The starting design is a 90-residue minibinder that lays its three-stranded sheet against the strands of the target, an HPr-rel-A system PqqD family protein from Sphingomonadaceae.

Target sequence: MTTPTYSTDFPQSCRTHPIDGMTLVFHRPSGTTHFLDSPVPEMLALLADRPMDAARLTAALCARLALREDEEARAVVEARLAELVGVGLVQAR

Starting binder: MSRKEELLEKLRRLVKEYAKRKDPSILRGLLKLIAEAEASDEDLTGEFIRDGDFLWVVIRDESGRIVLASFIGEFESEEEARRILAEVSQ

A model of the two together, with the target as the first chain:
Amino acid sequence: MTTPTYSTDFPQSCRTHPIDGMTLVFHRPSGTTHFLDSPVPEMLALLADRPMDAARLTAALCARLALREDEEARAVVEARLAELVGVGLVQAR
Amino acid sequence: MSRKEELLEKLRRLVKEYAKRKDPSILRGLLKLIAEAEASDEDLTGEFIRDGDFLWVVIRDESGRIVLASFIGEFESEEEARRILAEVSQ
């Protein structure tokens, strides 16, 4: 069974504003505003650099945030990816 | 629906209306509604945030947590954004 490859049109498709240690994101194509906390802005930045599947994204995210790559990290990444796909900030292919 | 939820829904509607019409009087209505919410027992506070030529609105509860945040619009320039915001704040 193949796993999806995720991609994003962030940041070109968005307007952002940092506030309270989080990030406001306006997604122009959908006209929606999102209030994002770590690790979501970091995930979007990594996917903006190149498309990748959940395993590769988890590894890259953990390396960037100096976190241990374990089952919990993978579960968080997968949950966040599902939410981002649901709101249209990320595409799964 | 609680009074807080009712106030937040009114704010959401005005933001949406502004996005369609781009009428500065709607921004003035937002400020008035924020002032009404701040004067009530709901303990909400609100503000416009200008970031260059972009405008956002943020509403916070009594703990300082953001309970509503929205992009309001993009202006032709930072100067225009400043002028319009100053005008509606009078």

Binder W56 sits in the middle, covering target R15, T16, H17, L24, V25 and F26. Around it, binder I49 and D51 meet target H17, while binder R60 and E74 form salt bridges with target D20 and R15, respectively. All structures and outcomes here come from computation, and none was measured experimentally. Each variant is made from the best design so far, called the parent.

In simulations of the complex, the K22I variant is predicted to bind more favorably than the parent. This binder loop position has no lasting target contact as either lysine or isoleucine, so the benefit is probably indirect. Elsewhere, binder I26, W56 and V58 gain packing against target F26, T33 and L24, respectively. K22I is carried forward.

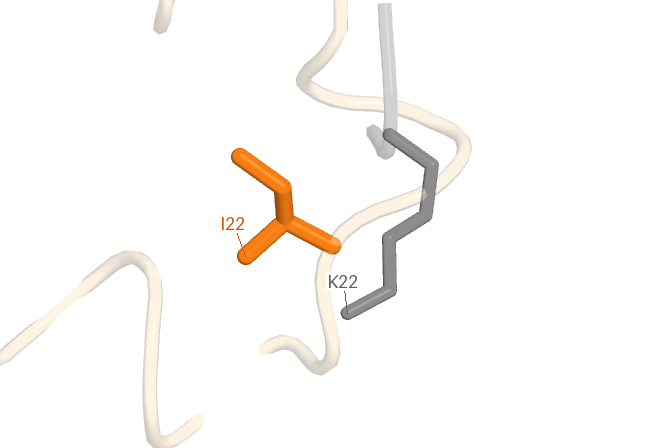
K22I, with the old side chain gray and the new one orange; target residues, blue in close-ups, are too distant to appear. Dashes in these pictures mark polar contacts in a single prediction; a bond that most other predictions lack is treated as absent in the text.

F71L with E74W yields a binder predicted to grip the target less firmly than the parent. On the binder's third strand, leucine keeps the contact with target F26 but loses packing on target R15 and a backbone hydrogen bond to target T33. Tryptophan gives up the salt bridge to target R15 and only grazes target R28. Losing that charge pair may hurt, but the edits aren't separated. Both are dropped.

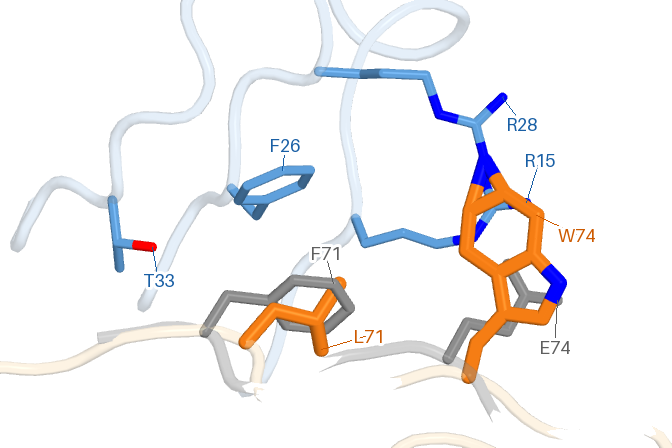
F71L and E74W beside target R15, F26, R28 and T33.

With F54V and I66P, computed binding comes out about equal to the parent's. Valine on the second strand still rests against target R15, and the loop proline adds target D20 and M22 to isoleucine's partners, I19 and F35. New salt bridges appear elsewhere, while binder V58 leaves target L24. The extra contacts bring no net gain, and the parent stays.

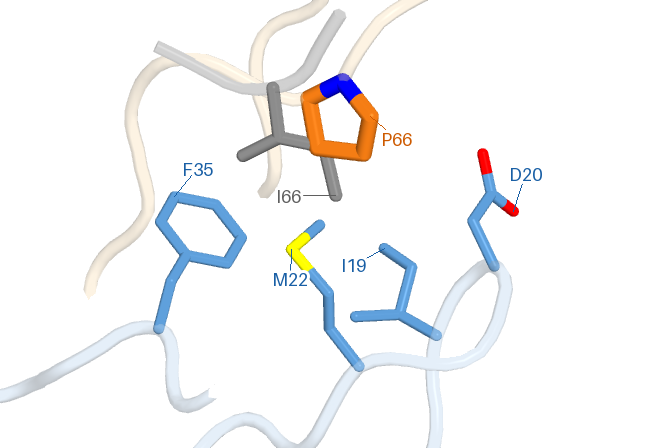
I66P with target I19, D20, M22 and F35.

In the modelled complex, the I49T and W56Y variant binds far less favorably than the parent. Threonine on the first strand loses isoleucine's packing on target H17. Tyrosine hydrogen-bonds to that histidine, but covers only target H17 and L24 out of tryptophan's broad footprint. The likely cost is lost nonpolar coverage, from either edit or both. Neither is kept.

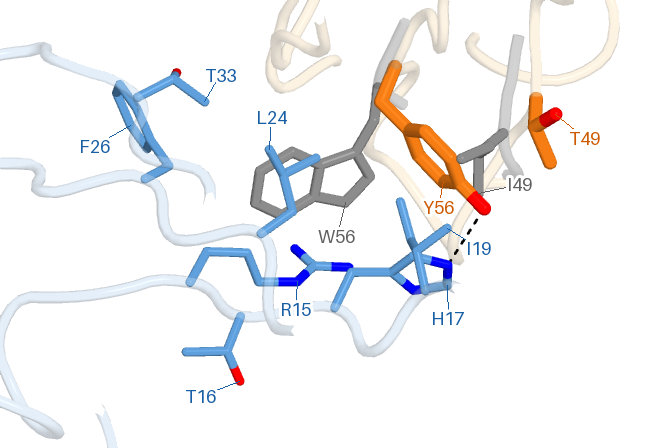
W56Y and I49T among target R15, T16, H17, I19, L24, F26 and T33.

I26H with I49T gives a binder expected to hold the target far less firmly than the parent. Position 26, on the binder's second helix, still touches target F26, and threonine this time stays against target H17. Binder D51 loses its packing on that histidine, and binder E74 switches from target R15 to R28. Both edits put more polar groups against rings, which plausibly suits them less than isoleucine does. Both are discarded.

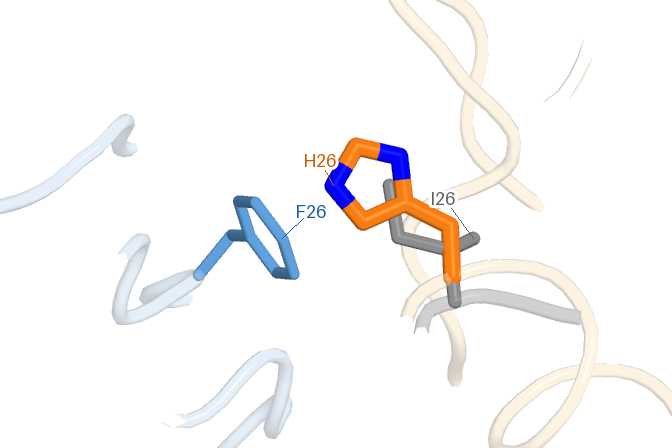
I26H next to target F26.

With E17R, predicted binding is about the same as the parent's. Neither glutamate nor arginine at this site on the binder's first helix steadily touches the target, which probably explains why reversing the charge matters so little. The parent is unchanged.

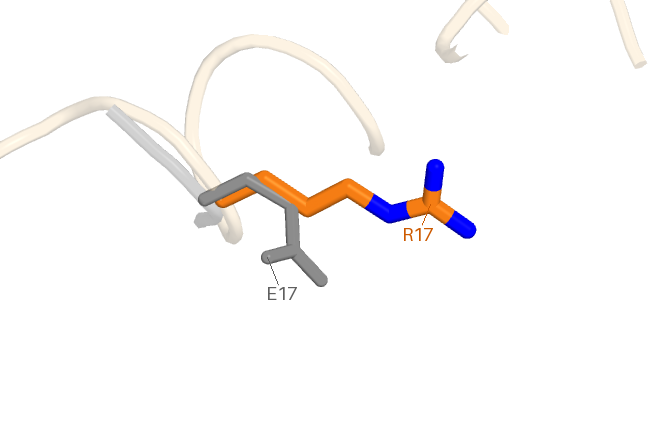
E17R, with no target residue near enough to draw.

In complex with the target, the S25Y and W56L variant is predicted to bind less favorably than the parent. On the second helix, serine only brushes target S30 and G31, whereas tyrosine lies against target F26 and G31. Leucine, however, reaches only target H17 and L24. The binder shifts, gaining salt bridges to target R15 while its I49 leaves target H17. Those gains apparently cannot replace the large tryptophan ring, though neither edit is tested alone. Both are dropped.

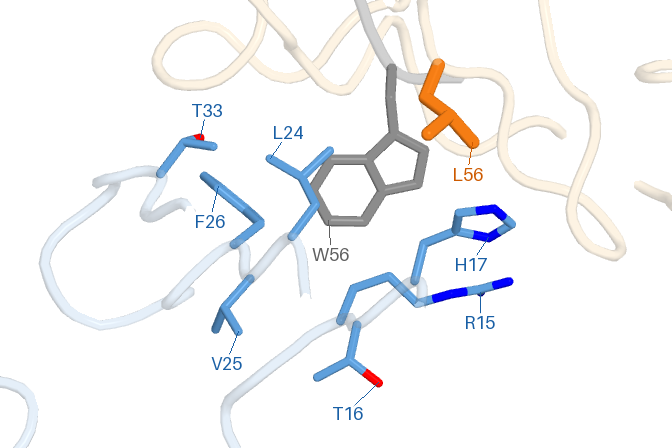
W56L with target R15, T16, H17, L24, V25, F26 and T33.

I26V with R60K yields a binder predicted to grip just as firmly as the parent. Valine still packs against target F26, and lysine on the second strand preserves the salt bridge to target D20. Keeping the same kind of chemistry seems sufficient at both sites, but neither edit is adopted.

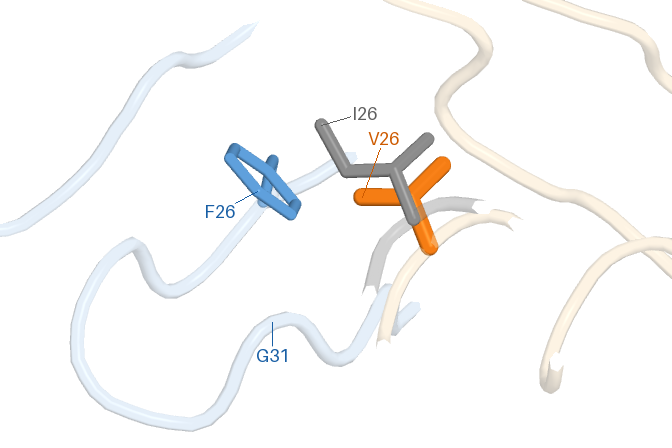
I26V near target F26 and G31.

With I66P and F71P, modelled binding comes out stronger than the parent's. Binder P66 trades target I19 for M22 and keeps F35. Binder P71 holds on to target F26, giving up target R15 and the backbone hydrogen bond to target T33 (proline has no amide hydrogen to donate). Meanwhile, target R15 gains a backbone hydrogen bond with binder D51 and a salt bridge with binder D53, and binder A69 settles against target L24. The prolines may favor a backbone shape that seats the sheet better. Both are carried forward.

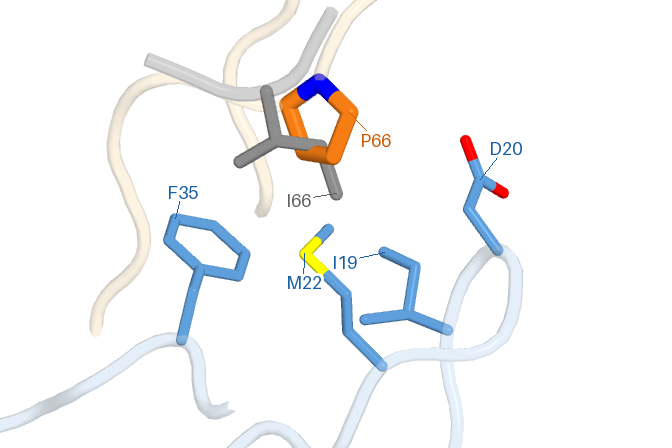
I66P alongside target I19, D20, M22 and F35.

In simulations, the variant with binder edit R28E is predicted to bind as favorably as the parent. This second-helix position makes no persistent target contact with either charge, so there seems little to gain or lose. The edit is left out.

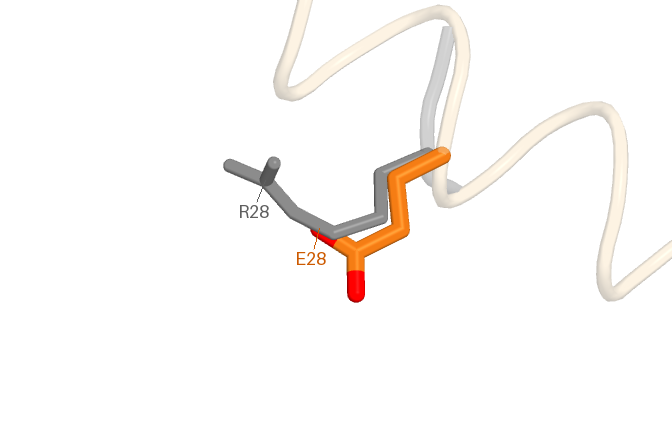
Binder edit R28E, with no target residue close enough to show.

V58F yields a binder expected to grip less firmly than the parent. Valine on the second strand touches target I19, and phenylalanine touches both target I19 and F35. The contacts don't explain the loss, although a bulky ring may fit awkwardly here. Valine stays.

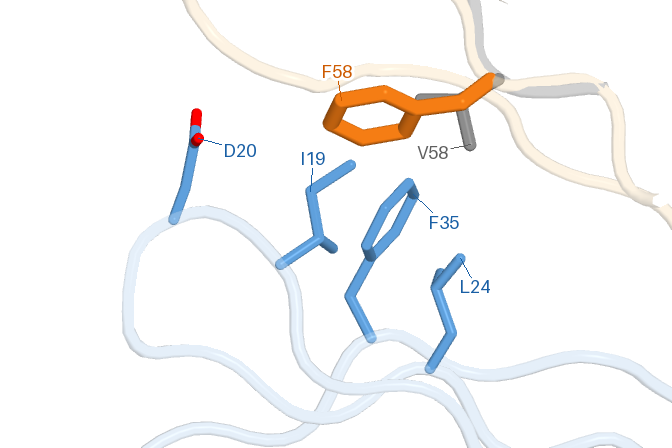
V58F with target I19, D20, L24 and F35.

With V67L and P71Y, computed binding is weaker than the parent's. On the third strand, leucine only skims target F35, as valine does. Tyrosine keeps target F26 and restores packing on target R15 and the backbone bond to target T33. However, the contacts that binder D51, D53 and A69 gained with the prolines disappear. This suggests that the arrangement around binder P71 is worth more than the restored bond, though V67L may contribute. Neither edit is kept.

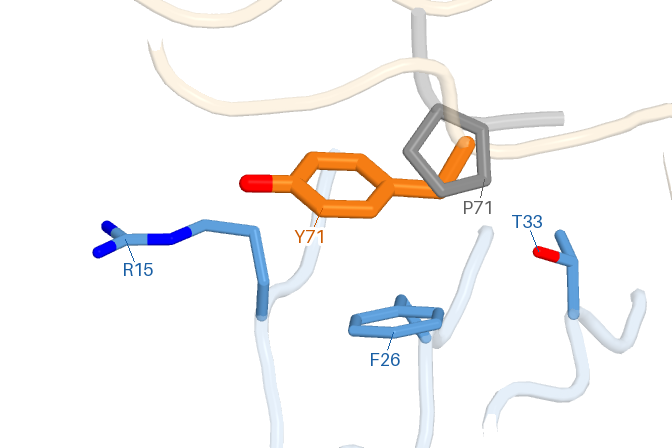
P71Y beside target R15, F26 and T33.

In the modelled complex, the A37L variant binds about as favorably as the parent. Neither side chain at this second-helix position makes steady contact with the target, so the added bulk presumably has nothing to grip. The parent stays.

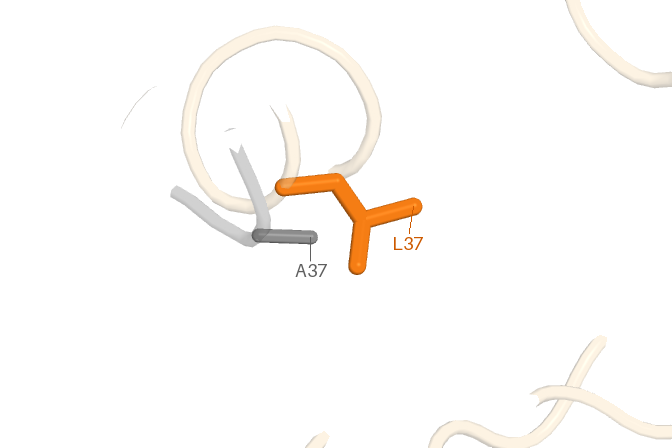
A37L, with no target residue within drawing distance.

F54V with G73Y gives a binder predicted to hold the target more firmly than the parent. Valine keeps phenylalanine's contact with target R15, while position 73 on the third strand has no lasting target contact before or after. The gains are at target R28, which forms a salt bridge with binder D23 and gets packing and a hydrogen bond to its backbone from binder S25. These appear to outweigh binder D51 losing its backbone bond to target R15 and binder V58 leaving target I19. The effect looks indirect and can't be assigned to either edit. Both are carried forward.

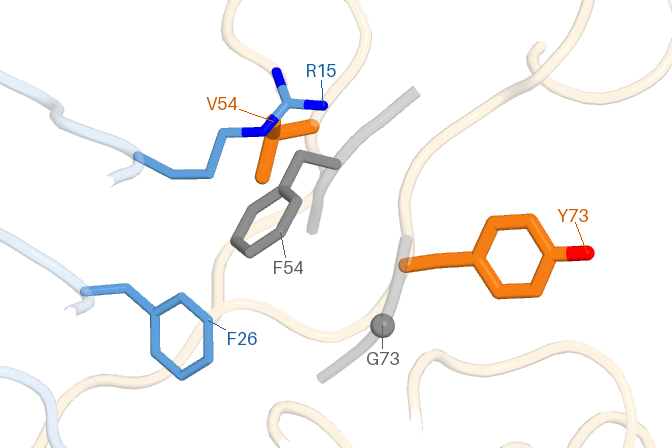
F54V and G73Y with target R15 and F26.

With binder edits I26T and R28N, predicted binding comes out weaker than the parent's. On the second helix, threonine hardly reaches target F26, where isoleucine packs, and asparagine loses arginine's faint touch on target P29. Binder S25 also stops packing against target R28. Since binder position 28 tolerated glutamate earlier, the polar threonine is the likelier cause. Both edits are dropped.

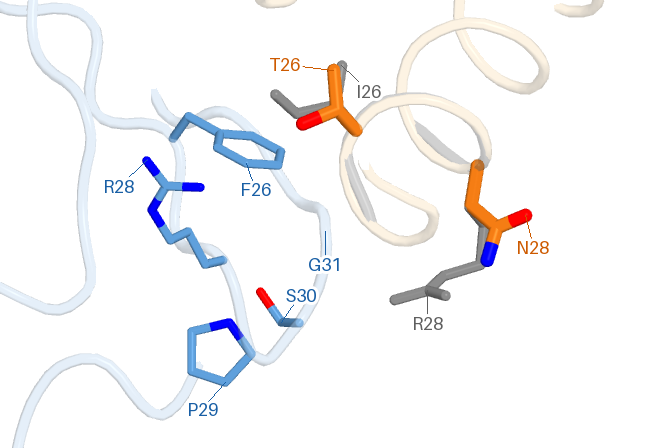
I26T and R28N near target F26, R28, P29, S30 and G31.

In simulations, the D23W and D51L variant is predicted to bind far less favorably than the parent. Tryptophan in the binder loop replaces a salt bridge to target R28 with packing alone, and leucine on the first strand touches target H17 but cannot hydrogen-bond to it. Binder S25 also lets go of target R28, and binder I49 of target H17. Nonpolar bulk seems a poor substitute for these polar pairings, and neither edit is kept.

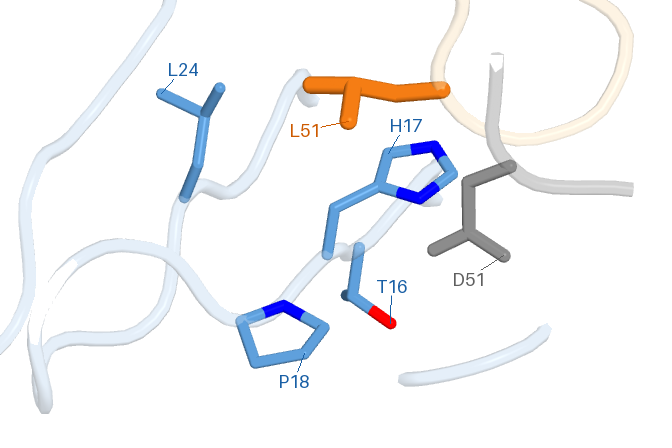
D51L with target T16, H17, P18 and L24.

The best design overall carries K22I, F54V, I66P, F71P and G73Y. It is predicted to bind far better than the start, and its interface is modelled with confidence.

Final binder: MSRKEELLEKLRRLVKEYAKRIDPSILRGLLKLIAEAEASDEDLTGEFIRDGDVLWVVIRDESGRPVLASPIYEFESEEEARRILAEVSQ

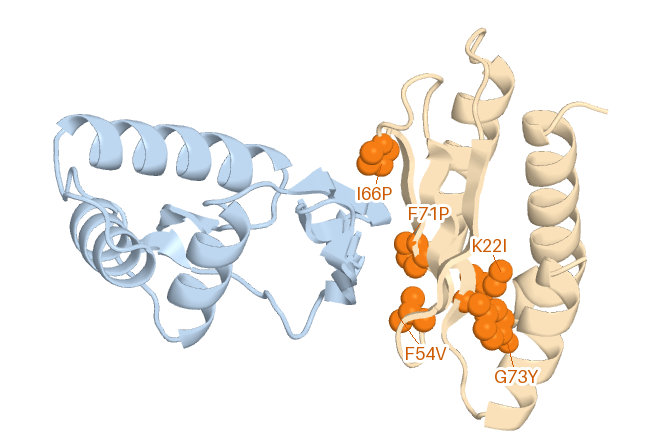
The final complex, with the target pale blue, the binder pale orange and side chains that differ from the start as orange spheres.

For this target, the predictions favor a nonpolar center built on binder W56, whose broad ring spans target R15, T16, H17, L24 and F26. They favor aliphatic side chains around it: binder I49 against target H17, isoleucine or valine at binder position 26 against target F26, and a compact valine at binder position 58. Binder P66, A69 and P71 extend the coverage across target M22, F35, L24 and F26, with the prolines favored as a pair.

At the rim, the predictions favor matched polar partners: acidic binder D23, D53 and E74 for target R15 and R28, binder S25 for the backbone of target R28, binder D51 for target H17, and a positive charge at binder position 60 for target D20. Positions off the interface can matter too, as K22I shows. The things to avoid, judging mostly from paired edits, are shrinking binder W56, making binder positions 26 and 49 polar, putting a bulky ring at 58, and trading the rim's acids for hydrophobic side chains.